# Design review: a minibinder against a lactococcin 972 family bacteriocin

The surface this binder covers is mostly loop, rich in tryptophan and proline, with aspartates and other polar side chains alongside. It belongs to a lactococcin 972 family bacteriocin from Streptomyces, and the 70-residue minibinder meets it mainly through two helices.

Target sequence: MPTRKKITKIGAATIAAAALLTASPAFAKDVDSKTNGVHAWSYGKNSQVAVKDTVADGWWVYALFQRQKSSTNIQLSNKQGAGKTTYSDNYPNNLITAIRGVVQQDWAPDWYGPTVATGR

Starting binder: SDEDSVRENIRYMRRFFRRHARELPRGGAEIGRRRMRRMVASAEKIGVPRLVRVARALFREFLRLAAAAQ

Predicted complex (target, then binder):
């Protein structure tokens, strides 16, 4: 049987690398990651993440993101359907450093938006 | 960038297709068509000719396998 999830970890592992040359507190900002089917963004001065399902295709979406105090990828899932948004908890002392919107797909690799650094 | 992420997704799709081609047409032909359509539409929106050609070629090959399985 095929496995649908073996590529997700590879995609998540690339989140942080692109930010190193441009990231500093002076350039920190809330950011978006979008692709066909999903819109993820940070808000609250990078204290929270939201993820919206933007296509009515029967698949669910999620955001992958990291916070300052850990290198662990965190997943915020949105299974509410197209047009709906799911919001993360608020951690103003453990700010978001990078996010990536993703569309979950059955019998295919997940569909990834760009990884976007916050500058934190 | 959008182009970089679409290129990455096409690479993942090609790898998955190579590994699972014999399984896809029988168990998920309609789902597979929708996935391939998303891939092609995304490449077309970016508009880089080589990316569009690769996406379309992969879709054509999927359709051939799906037809042969029926």

Every structure and outcome here is a computational prediction, and none comes from an experiment. Each step modifies the parent, meaning the best design so far, and is judged against it.

## 1. S1W

Ser1, at the binder's N-terminus, only grazes target Pro114. With tryptophan there, the design ranks higher and becomes the parent. Trp1 lies against target Thr35 and Asn36 and hydrogen-bonds to the Thr35 backbone. Binder Ser42 also gains a hydrogen bond to Asn36, while binder Arg38 loses contact with target Trp59. The large ring probably helps by covering surface that serine cannot reach.

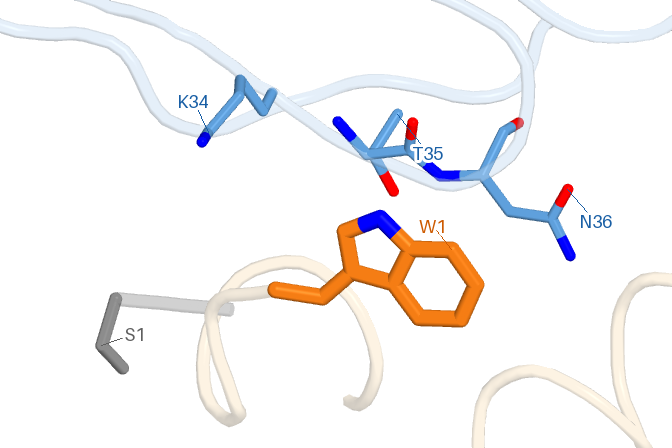
S1W near target Lys34, Thr35 and Asn36, with the old binder laid onto the new pose, the old side chain gray, the new one orange and target residues blue. Dashes in these pictures mark polar contacts in a single prediction; some don't hold up in repeat predictions, and the text doesn't count them.

## 2. R38L

Arg38, on binder helix 2, forms a salt bridge with target Asp57, hydrogen-bonds to Asn36 and Gln105, and rests against Asn36 and Trp111. Predicted affinity is far lower with leucine, so the parent stays. The variant cannot be placed reliably on the target. A short hydrocarbon side chain has no way to make arginine's polar bonds, which likely explains the loss.

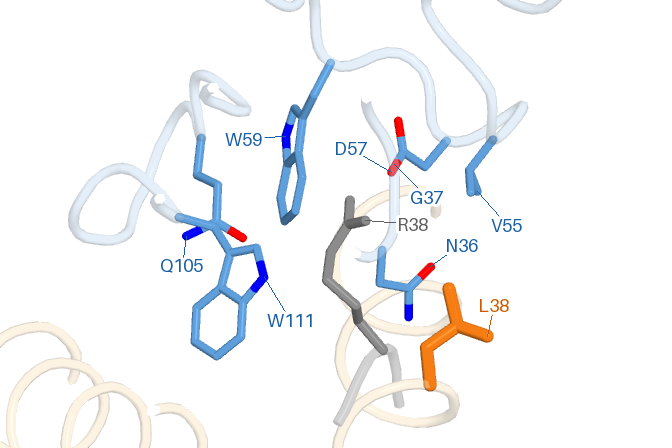
R38L among target Asn36, Asp57, Gln105 and Trp111.

## 3. R38K

Lysine now replaces the same binder arginine, keeping a positive charge at the position that contacts target Asp57, Asn36 and Gln105. This variant underperforms badly in silico and is dropped. Its binding mode is uncertain, but charge alone appears insufficient. Arginine's flat guanidinium group can bond to several partners while lying against a ring, an arrangement that lysine's amine copies poorly.

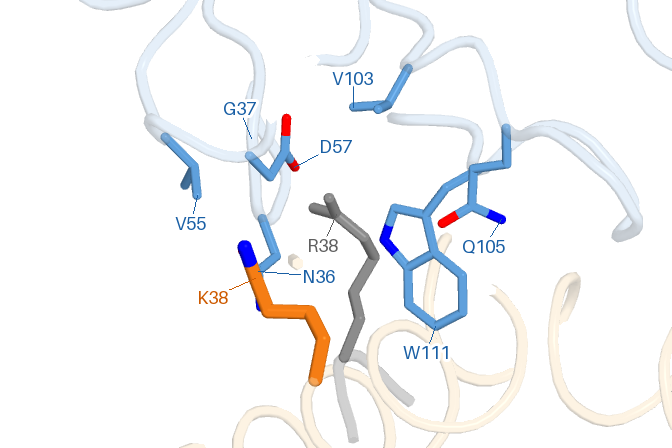
R38K laid onto the earlier design's pose, with target Asn36, Asp57, Gln105 and Trp111.

## 4. S42I

A turn further along helix 2, binder Ser42 hydrogen-bonds to target Asn36 and touches Trp111. Isoleucine ranks far lower, and serine is retained. No dependable complex emerges. The substitution removes a hydroxyl and adds branched bulk, and either could upset a close fit here.

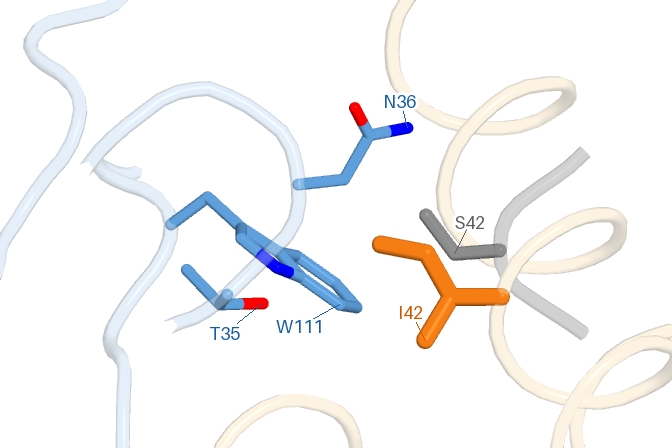
S42I beside target Thr35, Asn36 and Trp111.

## 5. N9F

On binder helix 1, Asn9 sits against target Trp111 and Tyr112 and hydrogen-bonds to the Tyr112 backbone. The parent far outperforms the phenylalanine variant in silico and is kept. The new ring's contacts are unknown because the pose is unresolved. Despite its aromatic neighbors, this position probably needs a compact polar group that can pair with the target's main chain.

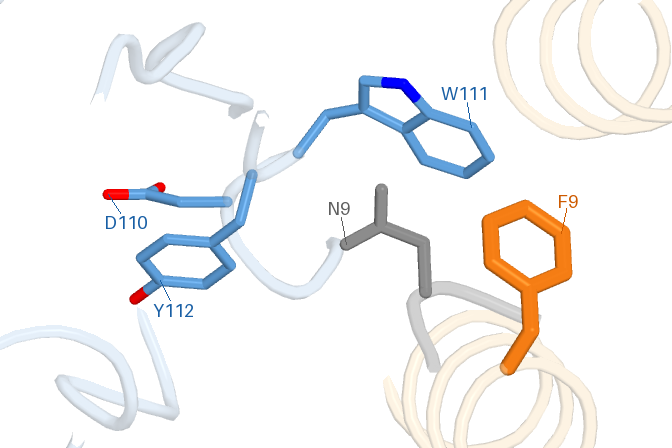
N9F laid onto the earlier design's pose, with target Asp110, Trp111 and Tyr112.

## 6. R35A

Binder Arg35, on helix 2, contacts target Trp59, Gln105 and Ala108 and hydrogen-bonds to the Asp106 backbone. With alanine, predicted affinity is far higher, and the substitution joins S1W in the parent.

Ala35 keeps only the Trp59 contact. Elsewhere, binder Trp1 reaches target Lys34, and binder Arg34 gains a hydrogen bond to the backbone of target Asp57. One reading is that fitting a long, charged side chain here costs more than its contacts return, and that removing it lets the binder settle.

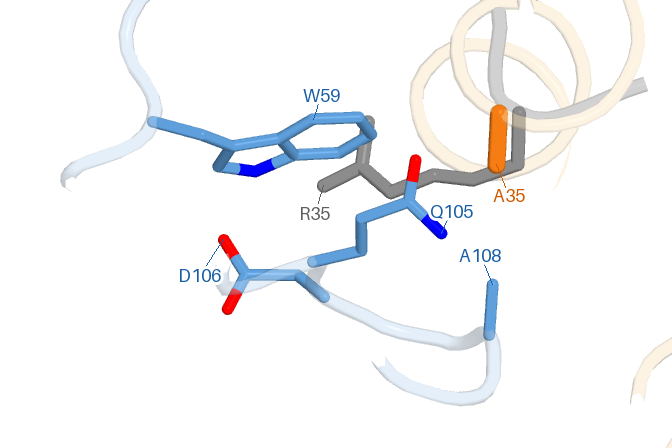
R35A with target Trp59, Gln105, Asp106 and Ala108.

## 7. P25I

Pro25, in the loop between binder helices 1 and 2, leans on target Trp107. The isoleucine variant ranks far below the parent and is set aside. It has no trustworthy pose. Both side chains are nonpolar, so the loss may reflect proline's rigid ring, which can shape a loop and sit flat against tryptophan.

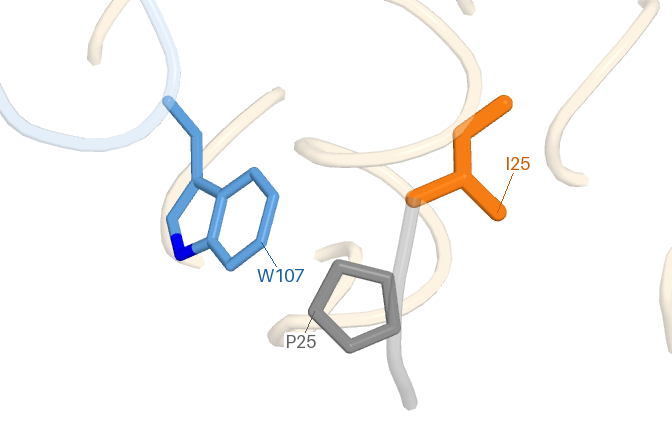
P25I laid onto the earlier design's pose, beside target Trp107.

## 8. Y12A

Binder Tyr12, on helix 1, covers target Pro109 and Tyr112. Cutting it back to alanine leaves predicted affinity about the same, and the parent keeps tyrosine. Ala12 still touches Pro109 but loses Tyr112, suggesting that the ring adds little in this parent.

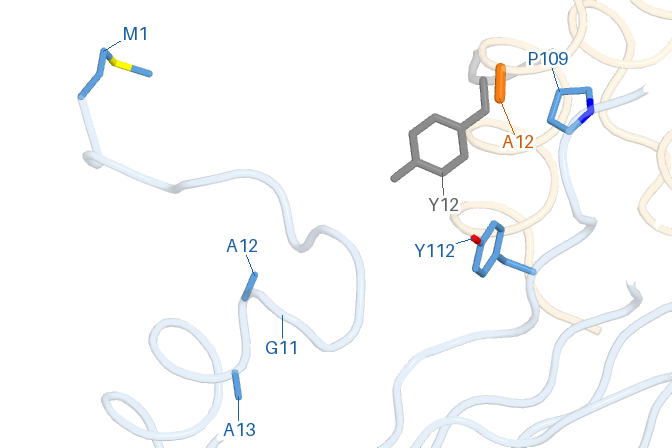
Y12A with target Gly11, Ala12, Pro109 and Tyr112.

## 9. S42L

Leucine takes the place of binder Ser42, which bonds to target Asn36 and lies against Trp111. The design underperforms by a wide margin in silico and is not carried forward. As with isoleucine, its placement is uncertain. Moving the branch point does not help, which points to a need for small size, a hydroxyl, or both.

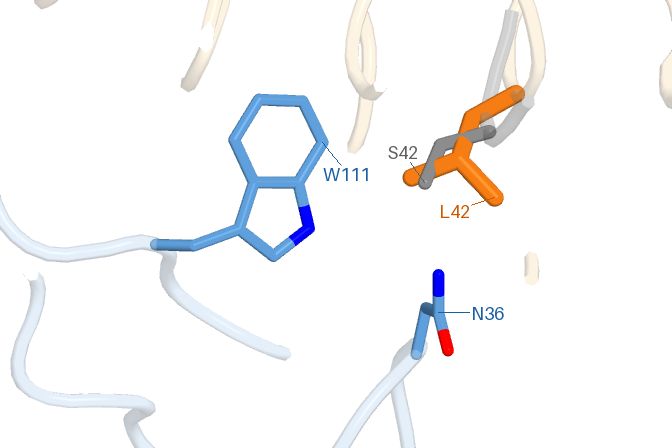
S42L next to target Asn36 and Trp111.

## 10. R15Y

Arg15, on binder helix 1, makes no consistent contact with the target. The tyrosine variant ranks about level with the parent, which remains in place. Tyr15 finds no lasting partner either, so the position probably lies outside the working interface.

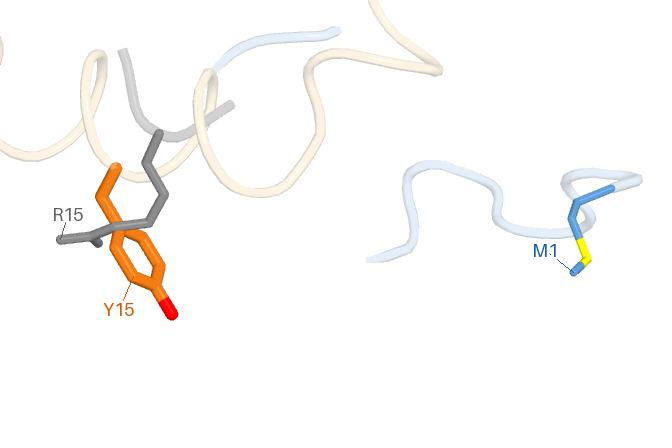
R15Y shown with target Met1.

## 11. S5N+E8P

On binder helix 1, Ser5 touches target Gly113 and Pro114, and Glu8 forms a salt bridge with target Arg100. With both replaced, predicted affinity is much lower, and neither substitution is kept.

Binder Asn5 hydrogen-bonds to target Thr35, but Pro8 has no stable partner. Binder Trp1 loses its contact with target Lys34 and its bond to the Thr35 backbone, and binder Asp2 leaves target Pro114. Proline removes the salt bridge and may distort the helix, though its effect cannot be separated from that of S5N.

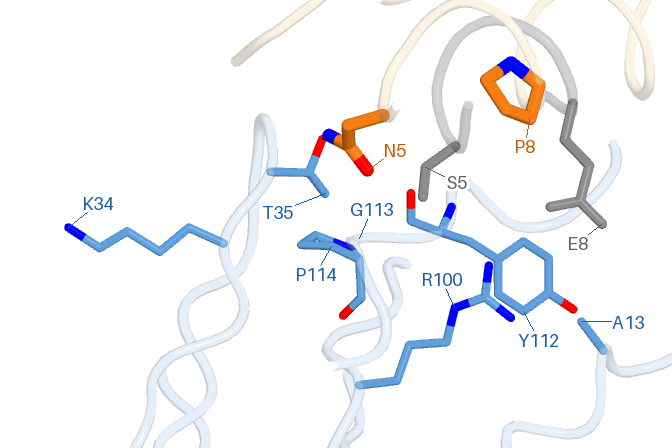
S5N+E8P with target Thr35, Arg100, Gly113 and Pro114.

## 12. S5A+I31R

Binder Ser5 lies against target Gly113 and Pro114, while binder Ile31, on helix 2, contacts target Trp59, Asp106 and Trp107. The double substitution outperforms the parent in silico, and both changes are carried forward.

Ala5 retains the Pro114 contact. Arg31 keeps isoleucine's partners and adds a salt bridge to Asp106. Binder Phe17 now meets target Ala108, although binder Trp1 loses its hydrogen bond to target Thr35. Arginine plausibly suits this site because its long stem can lie along tryptophans while its tip pairs with aspartate, but neither substitution is tested alone.

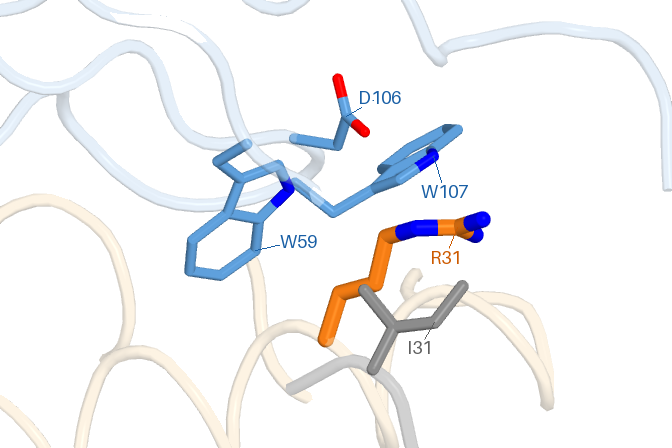
I31R among target Trp59, Asp106 and Trp107.

## 13. W1L+G32M

Binder Trp1 rests on target Lys34, Thr35 and Asn36, and Gly32, on binder helix 2, just brushes target Trp107. Predicted affinity is essentially unchanged by the pair, so the parent stands. Leu1 keeps Thr35 and Asn36, Met32 still hardly reaches Trp107, and binder Phe17 loses target Ala108. Leucine may cover enough of the terminal patch to stand in for tryptophan, though the two substitutions could also offset each other.

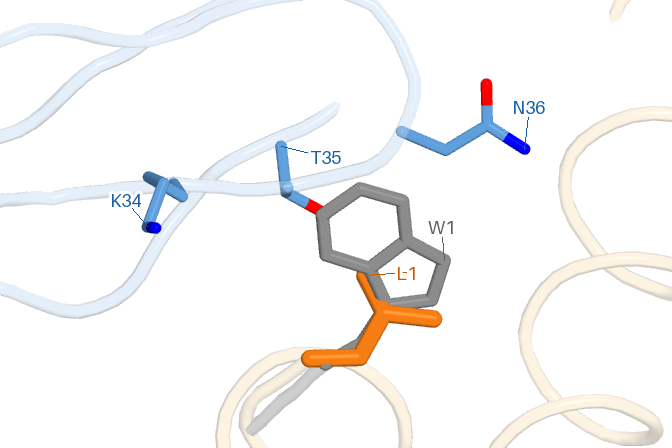
W1L beside target Lys34, Thr35 and Asn36.

## 14. R34E

Arg34, on binder helix 2, touches target Trp59 and hydrogen-bonds to the Asp57 backbone. Reversing its charge makes no clear difference in rank, and arginine stays. Glu34 keeps the Trp59 contact without the hydrogen bond. Binder Met13 replaces Phe17 against target Ala108, binder Pro25 leaves target Trp107, and binder Arg31 loses its salt bridge to target Asp106. The contacts do not explain the even result, which cautions against crediting that bridge for step 12.

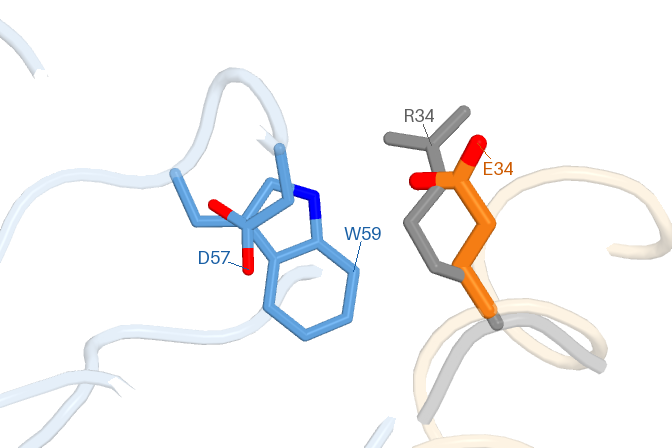
R34E with target Asp57 and Trp59.

## 15. N9E+Y12S

Binder Asn9 contacts target Trp111 and Tyr112 and bonds to the latter's backbone. In this parent, binder Tyr12 touches target Gly11, Ala12, Pro109 and Tyr112 and bonds to the Gly11 backbone. The variant ranks far lower and is discarded.

No reliable pose is available to inspect. Steps 5 and 8 make N9E the likelier cause, and a charged glutamate cannot donate a hydrogen bond as asparagine can. However, binder Tyr12 has gained contacts since step 8, so its loss may also matter.

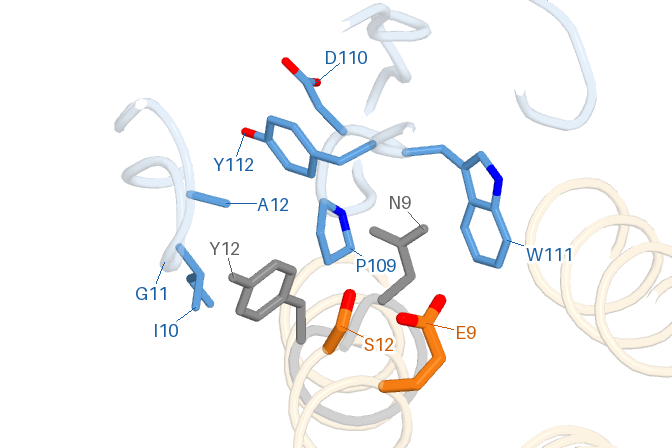
N9E+Y12S laid onto the earlier design's pose, with target Gly11, Pro109, Trp111 and Tyr112.

## 16. A35N

Binder Ala35, on helix 2, touches only target Trp59. Asparagine performs on a par with it in silico, and alanine is kept. Asn35 hydrogen-bonds to Trp59 and the backbone of target Asp106, and lies against Trp59, Gln105 and Ala108. Binder Met13 gains target Ala108, while binder Val6, Phe17 and Pro25 lose target Trp111, Ala108 and Trp107, respectively. Asparagine recovers arginine's contacts without its penalty, suggesting that length or charge is what counts against arginine here.

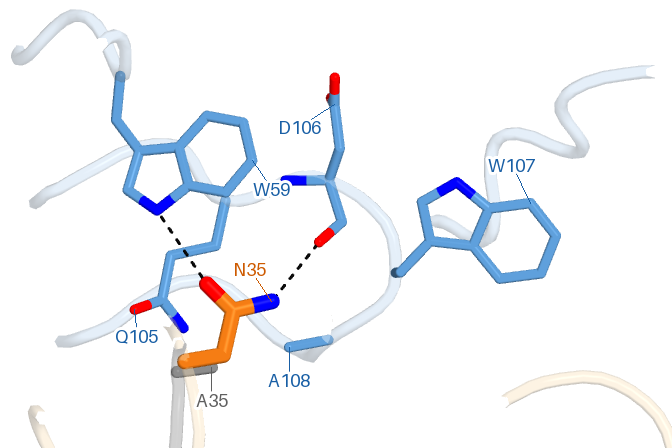
A35N with target Trp59, Gln105, Asp106 and Ala108.

## The best design and what the target favors

The best design is the one from step 12. It carries S1W+S5A+I31R+R35A, ranks far higher than the start, and has a confidently predicted interface.

Final binder: WDEDAVRENIRYMRRFFRRHARELPRGGAERGRRAMRRMVASAEKIGVPRLVRVARALFREFLRLAAAAQ

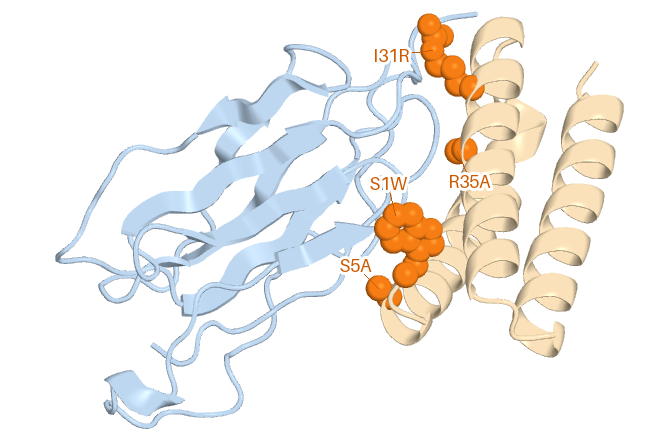
The whole final complex, with the target pale blue, the binder pale orange and the side chains that differ from the start as orange spheres.

The predictions favor specific polar side chains around target Trp111. These are arginine at binder position 38, reaching target Asn36, Asp57 and Gln105; serine at 42, bonding to Asn36; and asparagine at 9, pairing with the backbone of target Tyr112. They also favor proline at binder position 25, beside target Trp107. Binder Met13, Phe16 and Met39 add nonpolar cover along the target loop from Trp107 to Trp111, though their importance is untested.

Against target Trp59, the predictions prefer a short, neutral residue at binder position 35, either alanine or asparagine. A large nonpolar residue suits position 1, and Ala5 with Arg31 is favored as a pair. Binder positions 15 and 34 appear tolerant, as does 12 in the parent where it is changed alone.

The changes to avoid, on these predictions, are arginine at binder position 35, bulky hydrophobic residues at 42, and replacing Asn9, Pro25 or Arg38, the last even with lysine. Keeping Glu8 opposite target Arg100, with no proline in that stretch of helix, is also the safer choice, although the evidence comes from a paired substitution.